# Tuning a nanobody against a STAS domain

Our target is a STAS domain-containing protein from Endozoicomonas.

Target sequence: MSLERLEPGHYTLRGIVTFDNAAVVEQTGRELLLNELTAGQPQIRISLKELHQGDSATLSVCLSWLRLSGNFDTIFCFSDIPVELQALAKVCGIDNLLEASSCPVS

Starting nanobody, numbered sequentially along the chain: ELQLVESGGGLVQAGGSLTVSCAASGRTFGIFQMAWSRQAPGKERELVAGITRGGRTFYADTVKGRFTISRDNAKNTLYLQMNSLKPEDTAMYYCAALSLDYDRGGPLSAYWGQGTQVTVSG

Every structure and outcome here is computed, and none has been checked by experiment.

## 1. T52I, L98V and Y102F

We begin with the binder's T52, in CDR2, which hydrogen-bonds to target D73 and touches I75. In CDR3, L98 grazes target L97, A100 and S101, while Y102 lies against target R67 and N71.

This variant comes out far behind in the prediction. I52 touches target D73, T74 and I75 without the hydrogen bond, V98 stays peripheral, and F102 shifts to target G70. Backbone bonds from binder G54 and D61 also disappear. The missing hydroxyls may matter, but we cannot separate the substitutions.

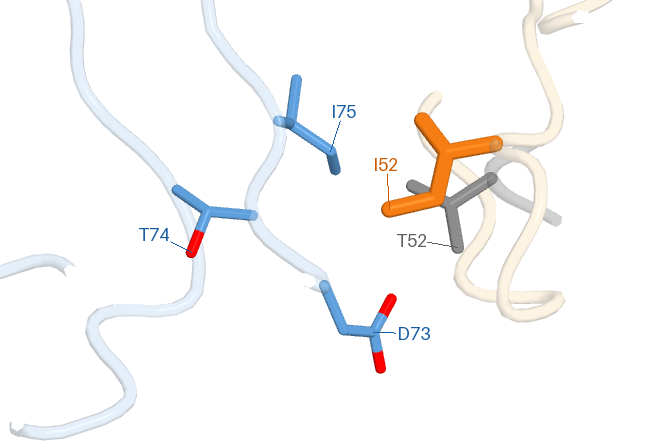
T52I beside target D73, T74 and I75, with the old side chain gray, the new one orange and the target blue. Here and below, any dashes link polar atoms that lie close in one sampled model; some don't hold up in repeat predictions, and the text doesn't count them.

## 2. F58A

Back on the starting design, consider F58 in CDR2, whose ring rests on target I75 and P104.

Trimming it is predicted to be strongly beneficial, making this the best design so far. A58 still reaches I75, while binder L47 gains a backbone hydrogen bond with target V105, and binder R56 one to the backbone of target G40. Plausibly, removing the ring lets the surfaces settle closer.

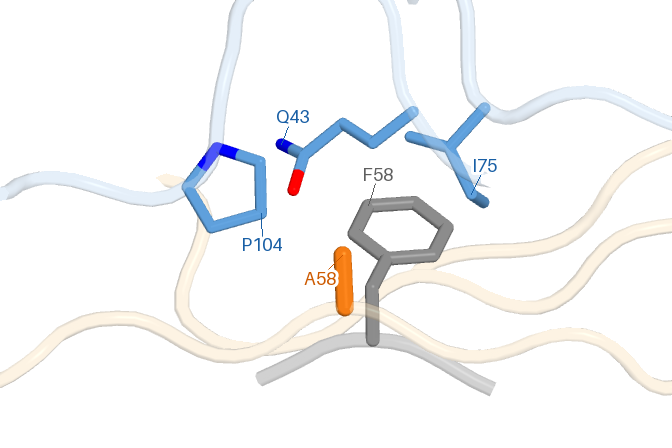
F58A with target Q43, I75 and P104.

## 3. G50W, G54E and Y102Q

In CDR2, G50 skims target I75 and P104, and the G54 backbone bonds to target D73. Binder Y102 leans on target R67.

Predicted affinity is lower. Yet W50 reaches target I75, S101 and P104, E54 keeps its backbone bond, and Q102 bonds to the R67 backbone. Binder T52 and R56 lose contacts, so the added bulk may displace CDR2.

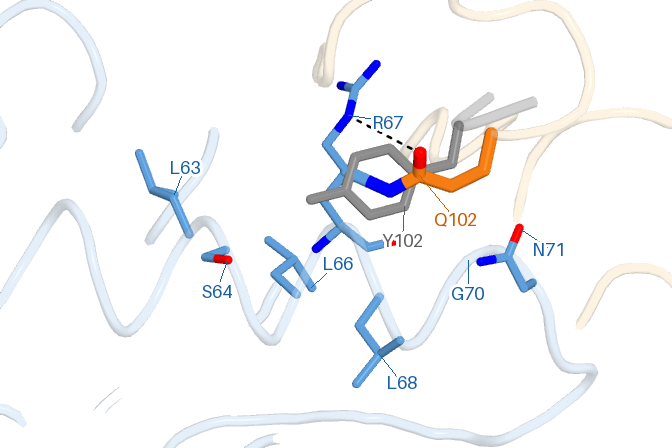
Y102Q near target R67, G70 and N71.

## 4. G54R, S109D and A110P

Again we change G54, whose backbone holds target D73. In CDR3, S109 brushes target L97 and A110 sits against it.

The combination is predicted to be very damaging. R54 keeps the backbone bond, D109 has no lasting contact, and P110 meets target N96 and L97. Binder L98 loses target S101. Perhaps proline's rigidity or the new negative charge disturbs the end of CDR3.

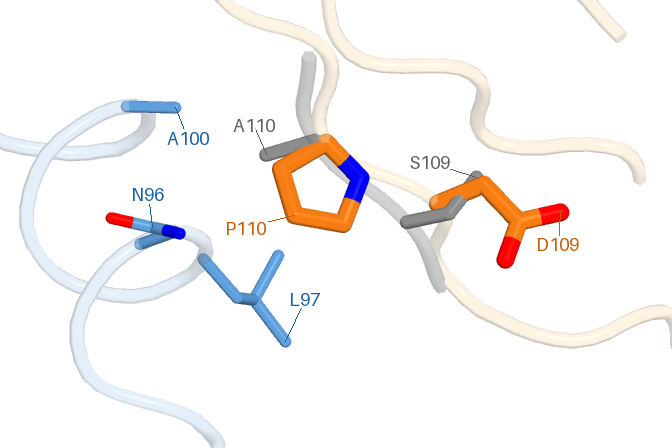
A110P and S109D with target N96, L97 and A100.

## 5. P107R

Now take P107 in CDR3, which only just reaches target R67.

The substitution is predicted to be neutral, and we keep proline. R107 finds no steady partner, while neighboring contacts come and go. This side chain probably contributes little directly.

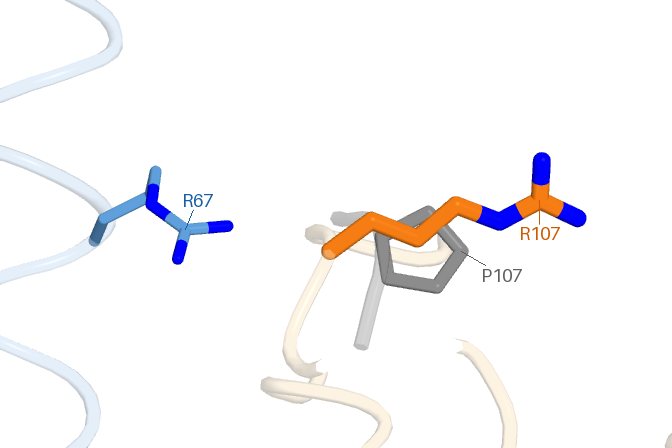
P107R with target R67.

## 6. D103A

What about D103, also in CDR3, which lightly touches target N71?

Predicted affinity is essentially unchanged, and aspartate stays. A103 makes no persistent contact, suggesting that the interface does not depend on this charge.

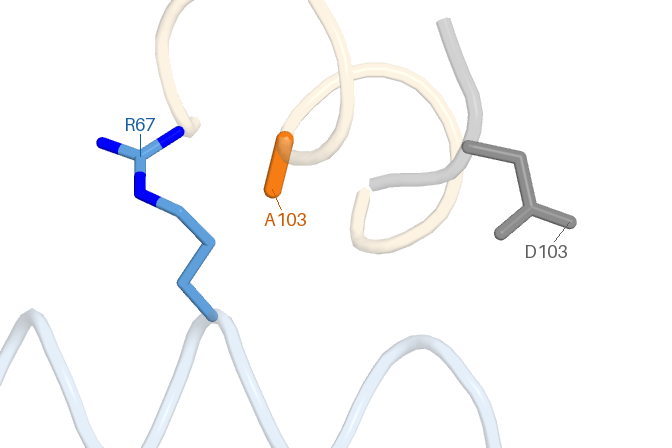
D103A near target R67, with the old binder laid onto the new pose.

## 7. Q33R, A58N and L98N

Q33, in CDR1, grazes target T74 and F76. Binder A58 touches target I75, and binder L98 touches target S101.

The prediction puts this variant far behind the best design so far. It cannot be placed reliably on the target, so we have no contacts to interpret. Adding a charge or making a hydrophobic contact polar could each be costly.

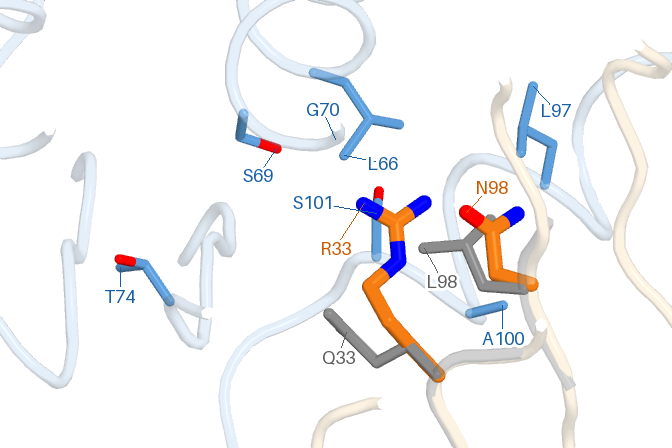
Q33R and L98N laid onto the earlier design's pose, near target T74, L97, A100 and S101.

## 8. G106V

Here we replace G106 in CDR3, whose backbone hydrogen-bonds to target R67.

Valine is predicted to be tolerated, with no gain, and is not carried forward. The bond disappears, while binder L98 picks up target A100. Either the bond is worth little or the new contact offsets it.

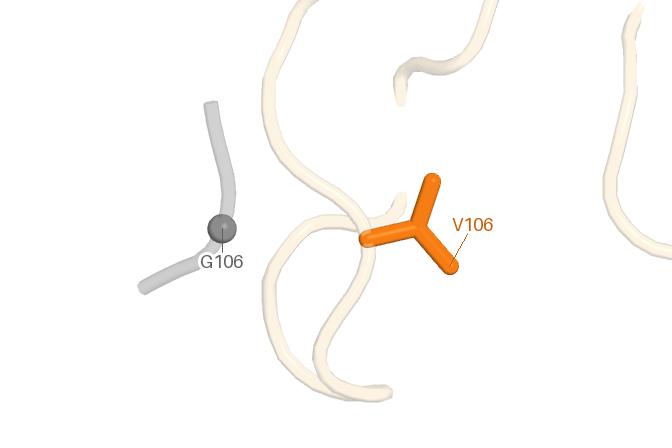
G106V, with the old binder laid onto the new pose and no target residue close enough to draw.

## 9. R56L

In CDR2, R56 bonds to the backbone of target G40 and Q41 and rests against P42.

This variant comes out level in the prediction, so arginine remains. L56 keeps the P42 contact without those bonds, and binder R53 gains a backbone bond to target D73. The arginine's bonds seem dispensable, perhaps because water competes for them.

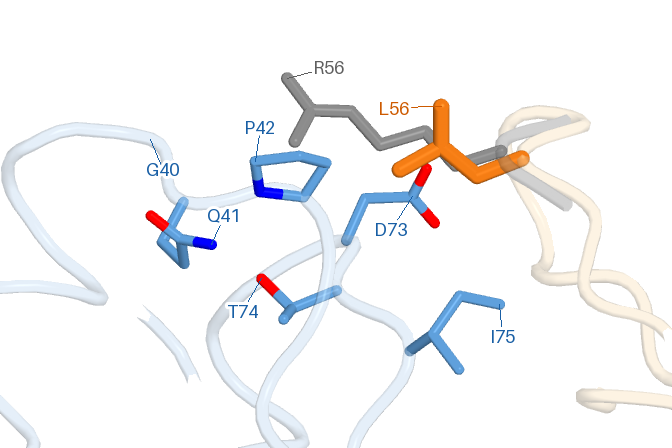
R56L with target G40, Q41, P42 and D73.

## 10. G54V, Y59P and L98F

Binder G54 bonds through its backbone to target D73, binder Y59 brushes target P104, and binder L98 meets target S101.

Predicted affinity is much lower, and no trustworthy arrangement of the complex emerges. Proline could distort the strand, valine strain the turn, or phenylalanine crowd the interface. We cannot tell which.

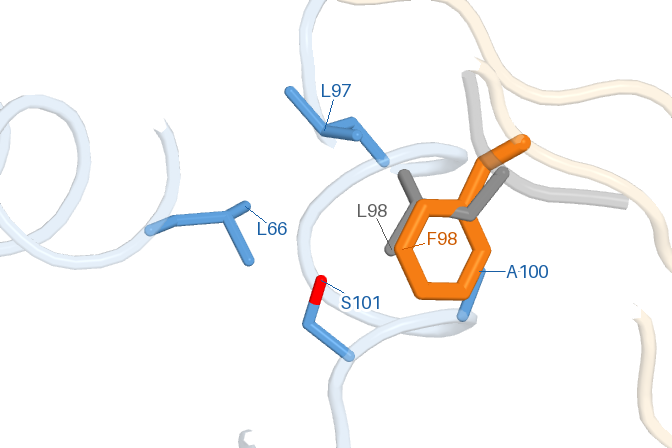
L98F with target L66, L97, A100 and S101.

## 11. I51F, Y102V and G105E

I51 in CDR2 skims target I75. In CDR3, Y102 presses on target R67, which G105 only grazes.

Together these are predicted to be strongly deleterious. F51 remains marginal, V102 touches target R67, G70 and N71, and E105 has no stable partner. Binder L98 again loses target S101, hinting at altered loop geometry, though the contacts hardly explain so large a drop.

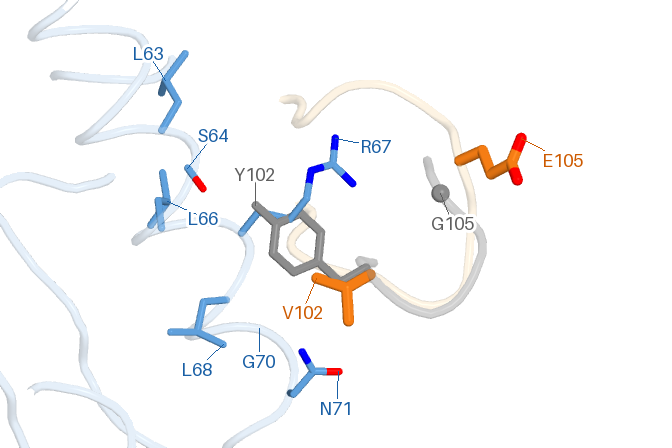
Y102V and G105E near target R67, G70 and N71.

## 12. Y59M, G106D and A110M

The binder's Y59 lightly touches target P104, its G106 backbone bonds to target R67, and its A110 sits on target L97.

This set falls far behind in the prediction. M59 stays peripheral, D106 loses the bond, and M110 spreads across target N96, L97 and A100. Meanwhile, binder W112 loses its bond to the N96 backbone, and binder L98 loses target S101. Methionine may be crowding its neighbors.

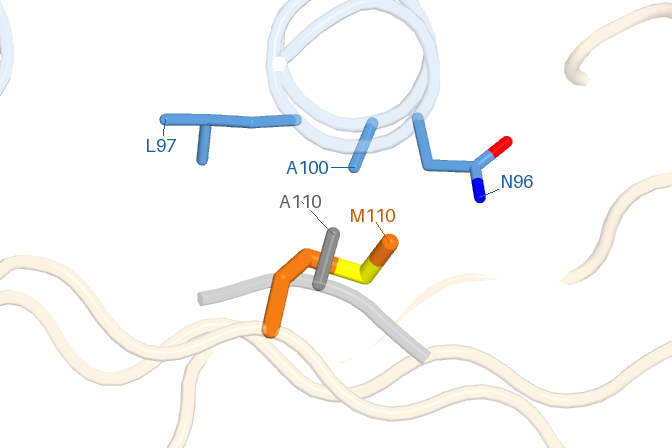
A110M with target N96, L97 and A100.

## 13. F29S, G54R and R56N

F29 in CDR1 has no steady target contact. In CDR2, G54 bonds to target D73, and R56 reaches target G40, Q41 and P42.

The variant comes out ahead in the prediction and becomes the best design so far. N56 keeps P42 and hydrogen-bonds to both the backbone and side chain of D73. R54 retains its backbone bond and lies against D73. S29 stays off the target, but binder F32 gains target L66 and G70, and binder Q33 gains target I75.

A better fit around D73 is a plausible reason, as is a shift in CDR1. Remember that G54R also appears in variant 4, so we cannot credit it alone.

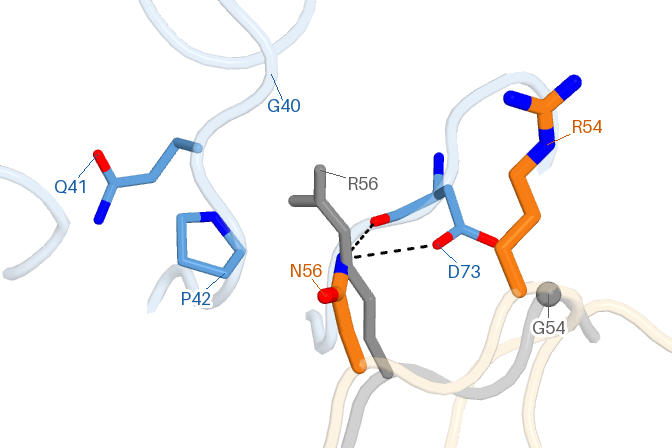
R56N and G54R with target G40, Q41, P42 and D73.

## 14. A58N

We return to binder A58, which touches target I75.

Asparagine is predicted to be neutral, so alanine stays. N58 touches target I75 and P104, and binder L47 also gains P104. Contact with P104 thus seems harmless, pointing to bulk as phenylalanine's problem. It also shifts suspicion in variant 7 toward Q33R or L98N, although the background differs.

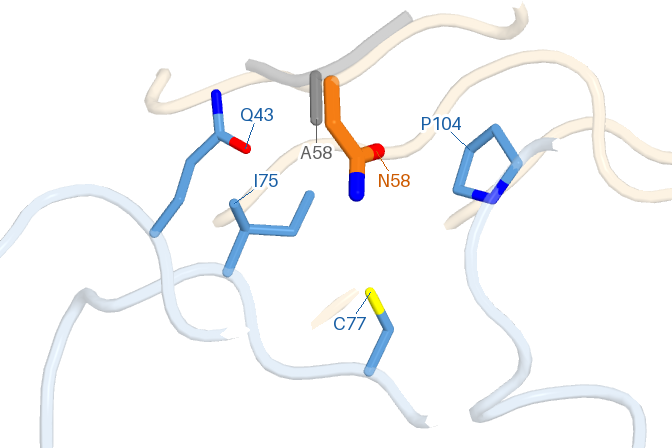
A58N with target Q43, I75, C77 and P104.

## 15. G55N

G55, in CDR2, makes only glancing contact with target D73.

Predicted affinity holds steady, and we keep glycine. N55 is equally peripheral, so this position apparently has room for a side chain but gains nothing from asparagine.

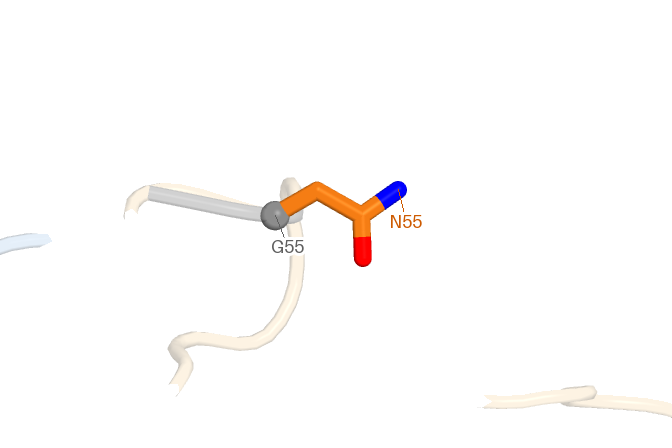
G55N, with no target residue close enough to draw.

## 16. G50Y, L100T and L108E

Binder G50 skims target I75 and P104. In CDR3, L100 lies on target R67 and G70, while L108 covers target L63, L66, R67 and L97.

These substitutions are predicted to be highly damaging. Y50 bonds to the backbone of target A100 and S102, and E108 forms a salt bridge with R67. But E108 loses L63, T100 disengages, and binder L47 loses its backbone bond with target V105. The new polar bonds probably cannot repay the lost hydrophobic contact and backbone pairing.

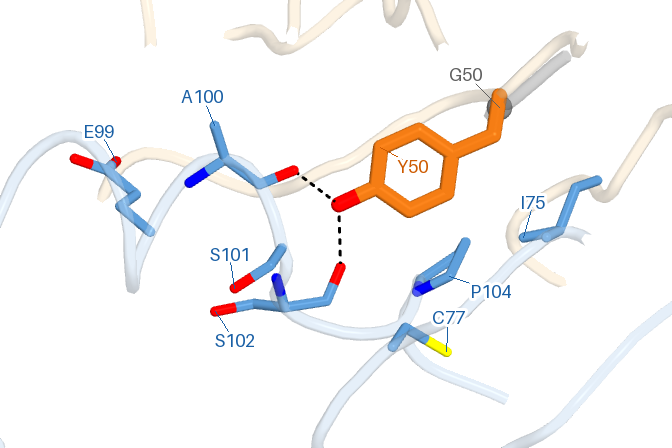
G50Y with target I75, A100, S102 and P104.

## What the predictions favor

The best design overall is variant 13, carrying F29S, G54R, R56N and F58A. It comes out far ahead of the start in the prediction, with a confidently modelled interface.

Final sequence: ELQLVESGGGLVQAGGSLTVSCAASGRTSGIFQMAWSRQAPGKERELVAGITRRGNTAYADTVKGRFTISRDNAKNTLYLQMNSLKPEDTAMYYCAALSLDYDRGGPLSAYWGQGTQVTVSG

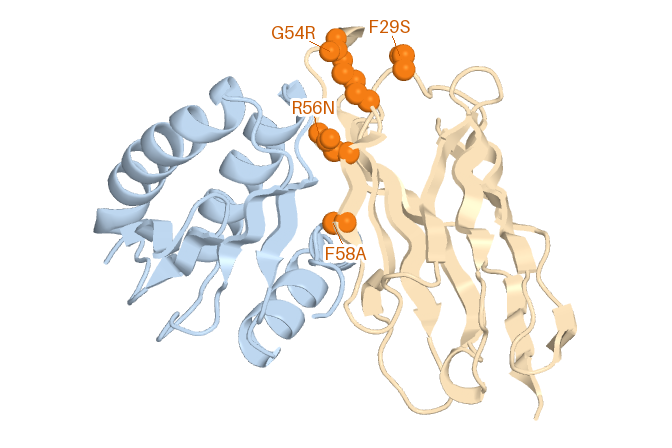
The final complex, with the target pale blue, the binder pale orange and the substituted side chains as orange spheres.

So what does this target want? Most clearly, the predictions favor a small side chain at binder position 58, facing target I75. Around target D73, they favor hydrogen-bonding partners: the binder's T52 and N56 side chains and its backbone at 53 and 54.

Along the target's helices, they favor hydrophobic residues, namely binder F32, L98, L100 and L108, with a compact A110. The framework contributes too, though it is never varied: L47 and D61 pair with the backbone of target V105, R45 forms a salt bridge with target E99, and W112 bonds to target N96.

The combined substitutions suggest, without isolating a cause, that we avoid aromatics at binder position 50, proline or bulk at 110, and replacing Y102 or the CDR3 leucines. Above all, the predictions favor preserving the surrounding fit over adding contacts at one residue.